# Shaping a minibinder against DNA polymerase III subunit chi

The target, DNA polymerase III subunit chi from Gammaproteobacteria: MSNVRFYLLDETNDTHQQPAHFALACLLATRSYRQKQKCLVYCQDQQQAEQFDELLWQLPNDAFVPHNLSGEGPVGGAPVEICWQTPSQFNRPILINLADNIPDFHQRFRQVIDFVPAKEQLKPQARERYKQYRALGNQLDTLPASSINETQNNG

The starting design, an 87-residue minibinder: SELERTMDDLREALRRLKRFLEEDGDLVSPRVRKKLEKYYEEGEEILNNVERIVEDGSEEVSERLKENAKAALEMIRKHIYRNVDNR

The site on chi ran from a helix bearing E50, D53, E54 and W57 into a loop region containing F64, P66 and the stretch from G71 to V75. Target Y33 and R34 lay on a neighbouring helix. The binder's helix 2 faced the acidic residues and W57, its helix 3 followed the loop, and both met at target F64.

Nothing here was measured in the laboratory: all structures and effects on binding are a model's predictions. Each design was made from, and compared with, the best one so far, called the reference.

## Helix 3 along the target loop

The first design combined E67K and K78R, and it ranked far lower than the start. Binder E67 had only grazed target K36, while K78 had rested against target P74. The variant could not be placed reliably on chi. A lysine near target K36 may have been repelled, but neither mutation was tested alone.

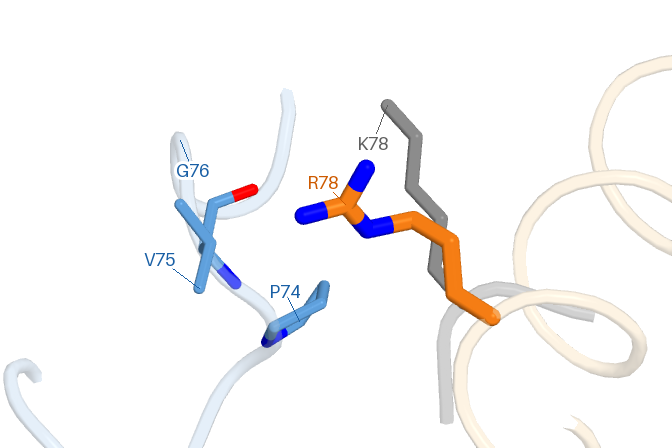
K78R overlaid on the reference pose near target P74, V75 and G76, with the old side chain gray, the new one orange and target residues blue. Here and below, any dashes link polar atoms that lie close in one sampled model; the text counts only contacts that most of the models share.

A72I was expected to reduce affinity sharply. The binder's alanine had sat against the ring of target F64, and with isoleucine no dependable binding arrangement emerged. The space probably suited a methyl group but could not take a larger, branched side chain.

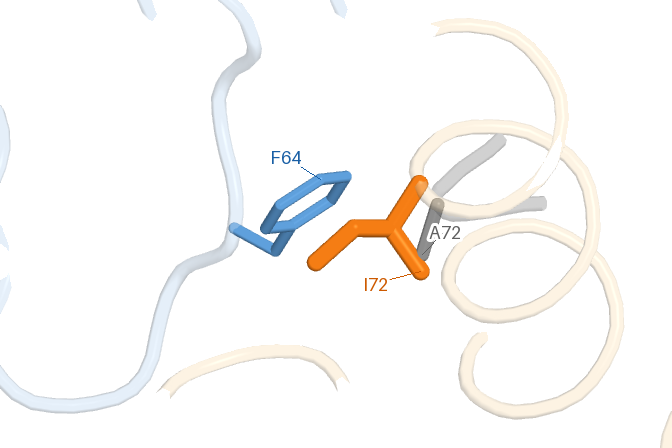
A72I overlaid on the reference pose beside target F64.

H79L made the binder far more likely to bind, by the model. The histidine had hydrogen-bonded to target N68 and touched P74; leucine gave up that bond and lay against both G73 and P74. Binder K35 also gained contact with target N68. Nonpolar packing on this glycine-proline stretch was apparently worth more than the polar bond, and this design became the reference.

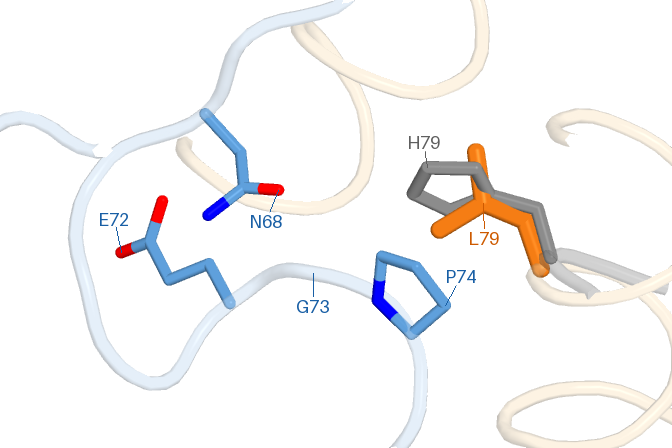
H79L among target N68, E72, G73 and P74.

A design carrying A71R and L79I ranked far lower. Binder A71 had touched target F64, and L79 had covered target G73 and P74, but the model found no convincing placement for the variant. Arginine may have been too bulky and polar, or isoleucine's branch near the backbone may have fitted the loop poorly.

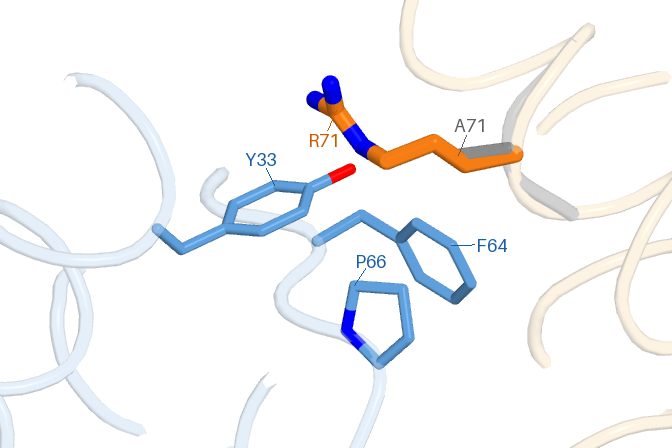
A71R overlaid on the reference pose near target Y33, F64 and P66.

On its own, A71W was expected to reduce affinity greatly. Tryptophan lost the contact with target F64 and reached Y33, P66 and P79 instead, while binder N68 gained a hydrogen bond to target Y33. The added contacts did not compensate, which suggests that a small residue here let the helix settle close to F64.

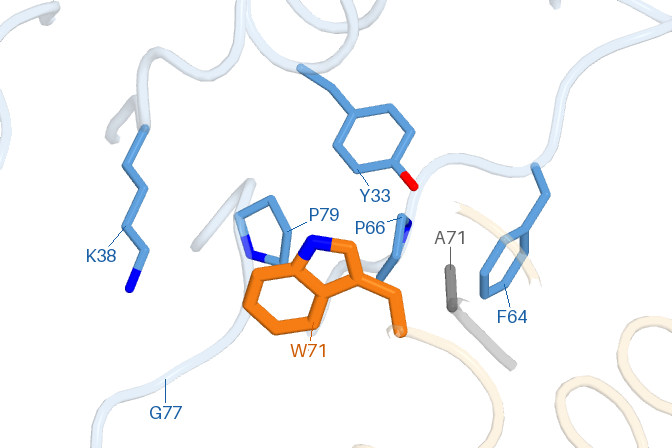
A71W with target Y33, F64, P66 and P79.

R82V left the ranking about where it was. Arginine had lain against target G73 and hydrogen-bonded to the backbone of G71 and G73, whereas valine only brushed P74 and V75. Binder K35 also lost its bonds to target D53 and H67, and binder L79 lost contact with G73. The contacts do not explain why these losses cost so little. The reference kept R82.

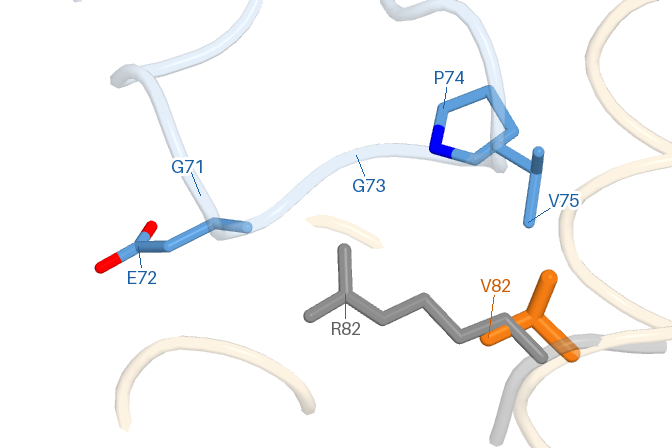
R82V beside the target loop from G71 to V75.

With R64A and M75F together, the model judged binding far less likely. Alanine removed the binder's contact with target R34, along with a close approach of like charges. Phenylalanine kept methionine's contacts with target P66, P74 and A78 and added P79. Binder N68 gained contact with target A63 and a hydrogen bond to the F64 backbone, but binder L79 came away from G73. The rigid ring may have shifted the helix, although losing R64 could also have mattered.

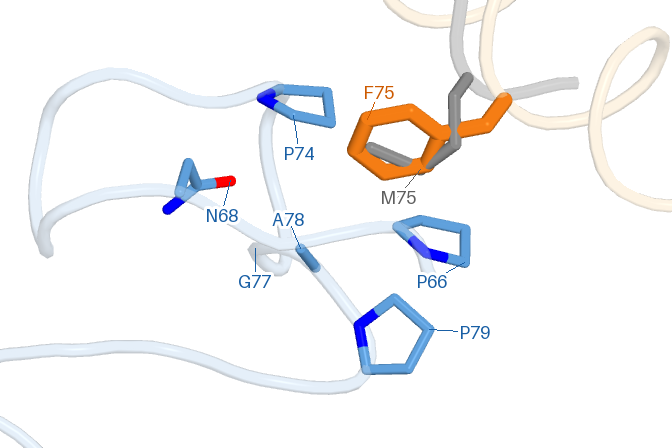
M75F among target P66, P74, A78 and P79.

## The aromatic patch and the G71 to V75 stretch

Pairing Y39N with N68D gave a design that ranked far lower. On helix 2, Y39 had spanned target W57, F64 and P66 and hydrogen-bonded to the H67 backbone; binder N68 had also touched F64. The variant had no reliable position on the target. Removing the ring and placing a charge beside a nonpolar patch were both plausible causes.

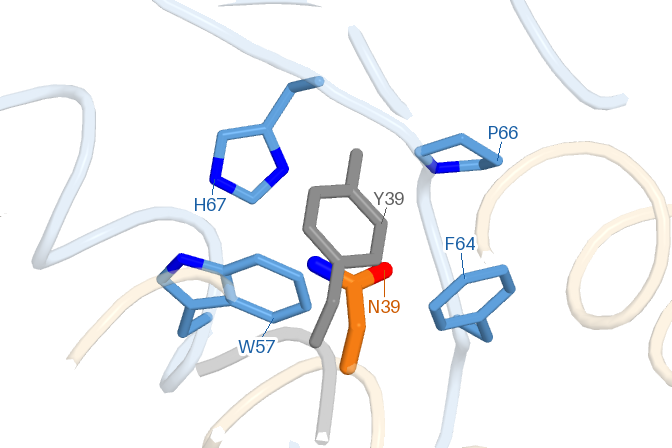
Y39N facing target W57, F64, P66 and H67.

A large reduction in affinity was expected from R82Y. Tyrosine lay against target G73 and P74 without arginine's backbone hydrogen bonds, and binder L79 lost its G73 contact. Valine had given up the same interactions at little cost, so the ring's bulk may have been the difficulty.

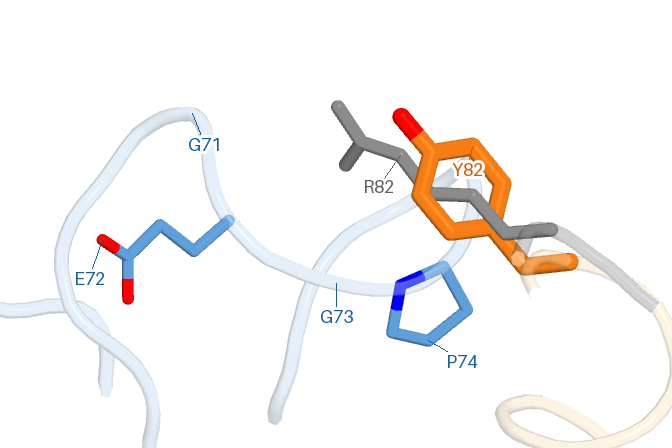
R82Y beside target G71, E72, G73 and P74.

R82L ranked lower than the reference, though less severely. Leucine only skimmed target G73 and P74, and binder L79 again parted from G73. Across valine, leucine and tyrosine, the penalty grew with size, perhaps because the loop accepted a large side chain only when it bonded to the backbone.

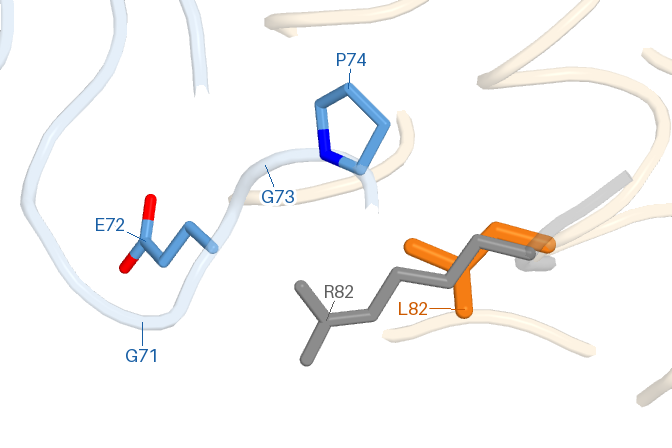
R82L beside target G71, E72, G73 and P74.

The combination of E42K and N83W was expected to enhance affinity. Lysine at binder position 42 lay against target W57 and F64, as glutamate had. N83 had made no lasting contact, whereas tryptophan rested on target E72 and hydrogen-bonded to its backbone. Binder R82 shifted its packing from target G73 to P74. The added indole contact may have helped, as may a positive charge near the target's acidic helix. Their effects were not separated, and both mutations entered the reference.

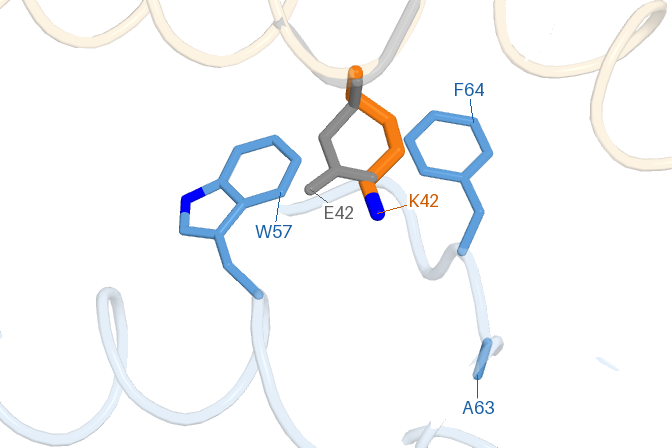
E42K against target W57, A63 and F64.

## Around target Y33, P66 and P74

R64H with A71Y made binding much less likely, by the model. Histidine did not maintain arginine's contact with target R34, and tyrosine touched target Y33 instead of F64. This echoed A71W, in which a large ring also lost F64, though the mutation at position 64 may have contributed.

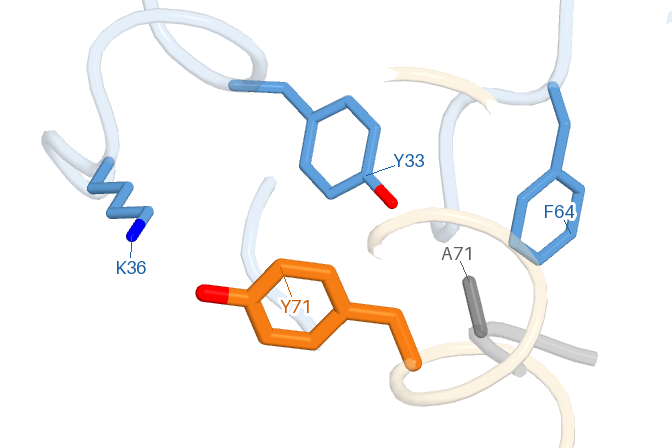
A71Y near target Y33, K36 and F64.

The design with Y39F and A71M ranked lower. Phenylalanine preserved the packing against target W57, F64 and P66 but, lacking a hydroxyl, lost the hydrogen bond to the H67 backbone. Methionine retained target F64 and added Y33 and P66, while binder E67 gained a salt bridge to target K36. The missing bond, the extra bulk at position 71, or both may have outweighed those gains.

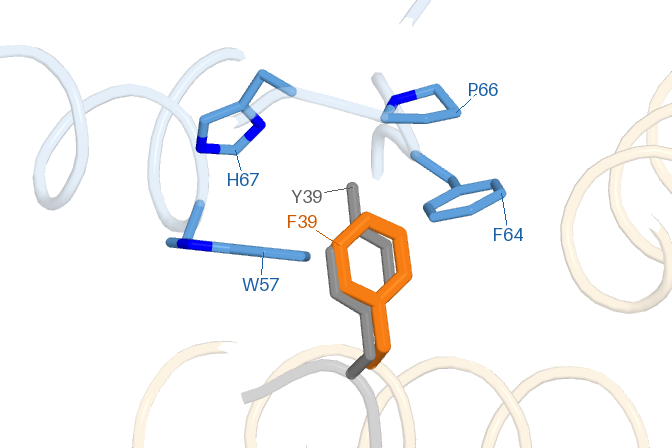
Y39F facing target W57, F64, P66 and H67.

Together, L79K and R82A were expected to reduce affinity severely. Binder L79 and R82 had held the target loop from G71 to V75 through packing and backbone hydrogen bonds, and without them the model could not settle on a complex. Because valine had been tolerated at position 82, the charge at 79 was the likelier cause, although it was not tested alone.

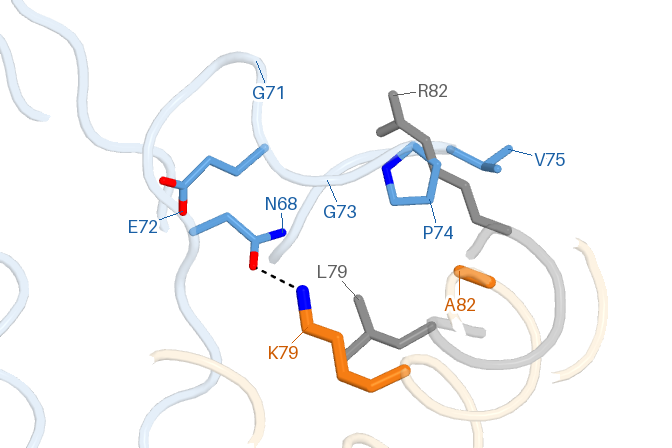
L79K and R82A near target N68 and the loop from G71 to V75.

## The acidic helix and the rim of F64

K35A and K38R produced a design that was more likely to bind, by the model. Binder K35 had formed a salt bridge with target D53, bonded to the H67 backbone and touched target N68; alanine made only glancing contact with target N68 and E72. Arginine at 38 kept lysine's salt bridge to target E54 and its packing against W57. Binder Y39 gained a hydrogen bond to target N68, possibly because the shorter residue at 35 made room. Neither mutation could be credited alone, and both were carried forward.

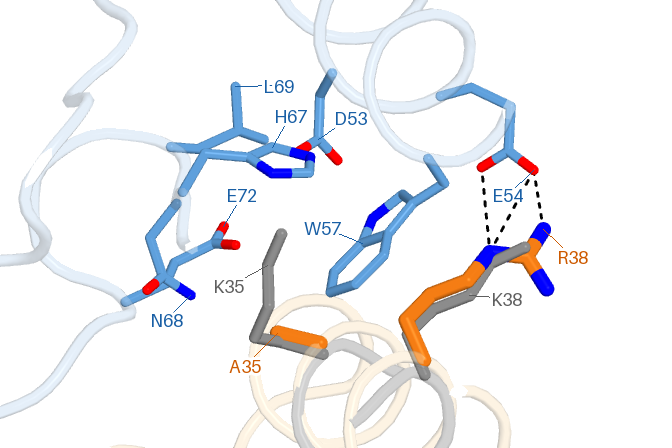
K35A and K38R with target D53, E54, W57, H67, N68 and E72.

The binder mutation N68H left predicted affinity essentially unchanged. Histidine kept the contact with target F64 and added A63, an extension that apparently offered little. The reference retained asparagine.

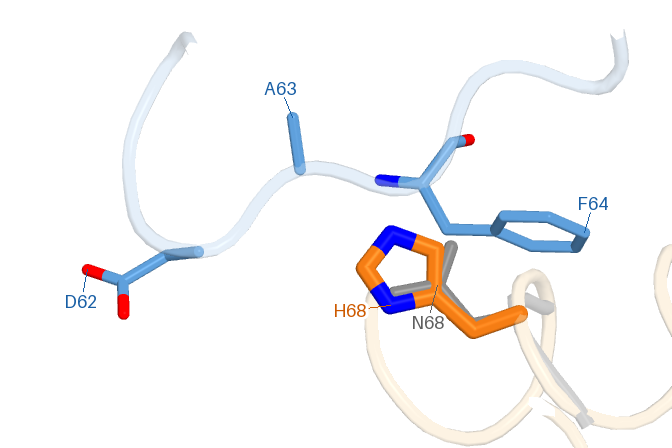
Binder N68H beside target D62, A63 and F64.

K42N ranked about level with the reference and was not adopted. Asparagine touched target W57 and F64 just as lysine had, suggesting that a positive charge was unnecessary here. This pointed indirectly to W83 as the source of the earlier paired gain.

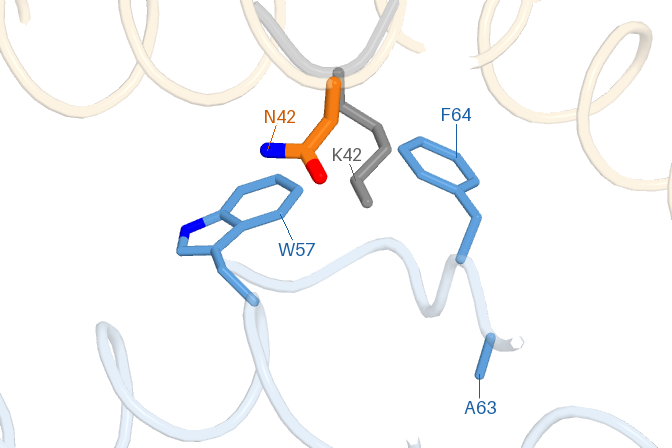
K42N against target W57, A63 and F64.

## The interface as a whole

The best design carried K35A, K38R, E42K, H79L and N83W, and it ranked far higher than the start.

Its sequence: SELERTMDDLREALRRLKRFLEEDGDLVSPRVRKALERYYEKGEEILNNVERIVEDGSEEVSERLKENAKAALEMIRKLIYRWVDNR

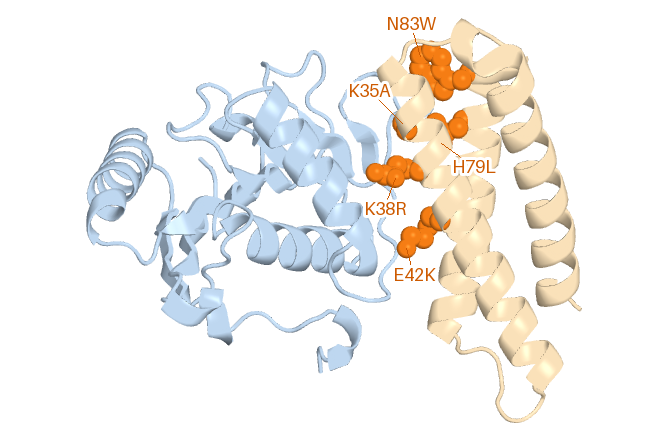
The final complex, with the target pale blue, the binder pale orange and side chains that differ from the start shown as orange spheres.

The predictions favored a binder that fitted closely around target F64, with small residues at 71 and 72, I46 alongside, and a tyrosine at 39 supplying both an aromatic face and hydrogen bonds. Around target P74, they favored methionine at binder position 75 and leucine at 79, with R82 and W83 bonding to the loop backbone, although valine was tolerated at 82. Binder R31 and R38 paired with target E72 and E54, and R38 was favored in combination with alanine at 35. Binder positions 42 and 68 each accepted another polar residue.

The choices to avoid, by the model, were added bulk at 71 or 72 and leucine or tyrosine at 82. On the weaker evidence of paired mutations, the predictions also disfavored a ring at 75, a charge at 79, and replacing Y39 or R64.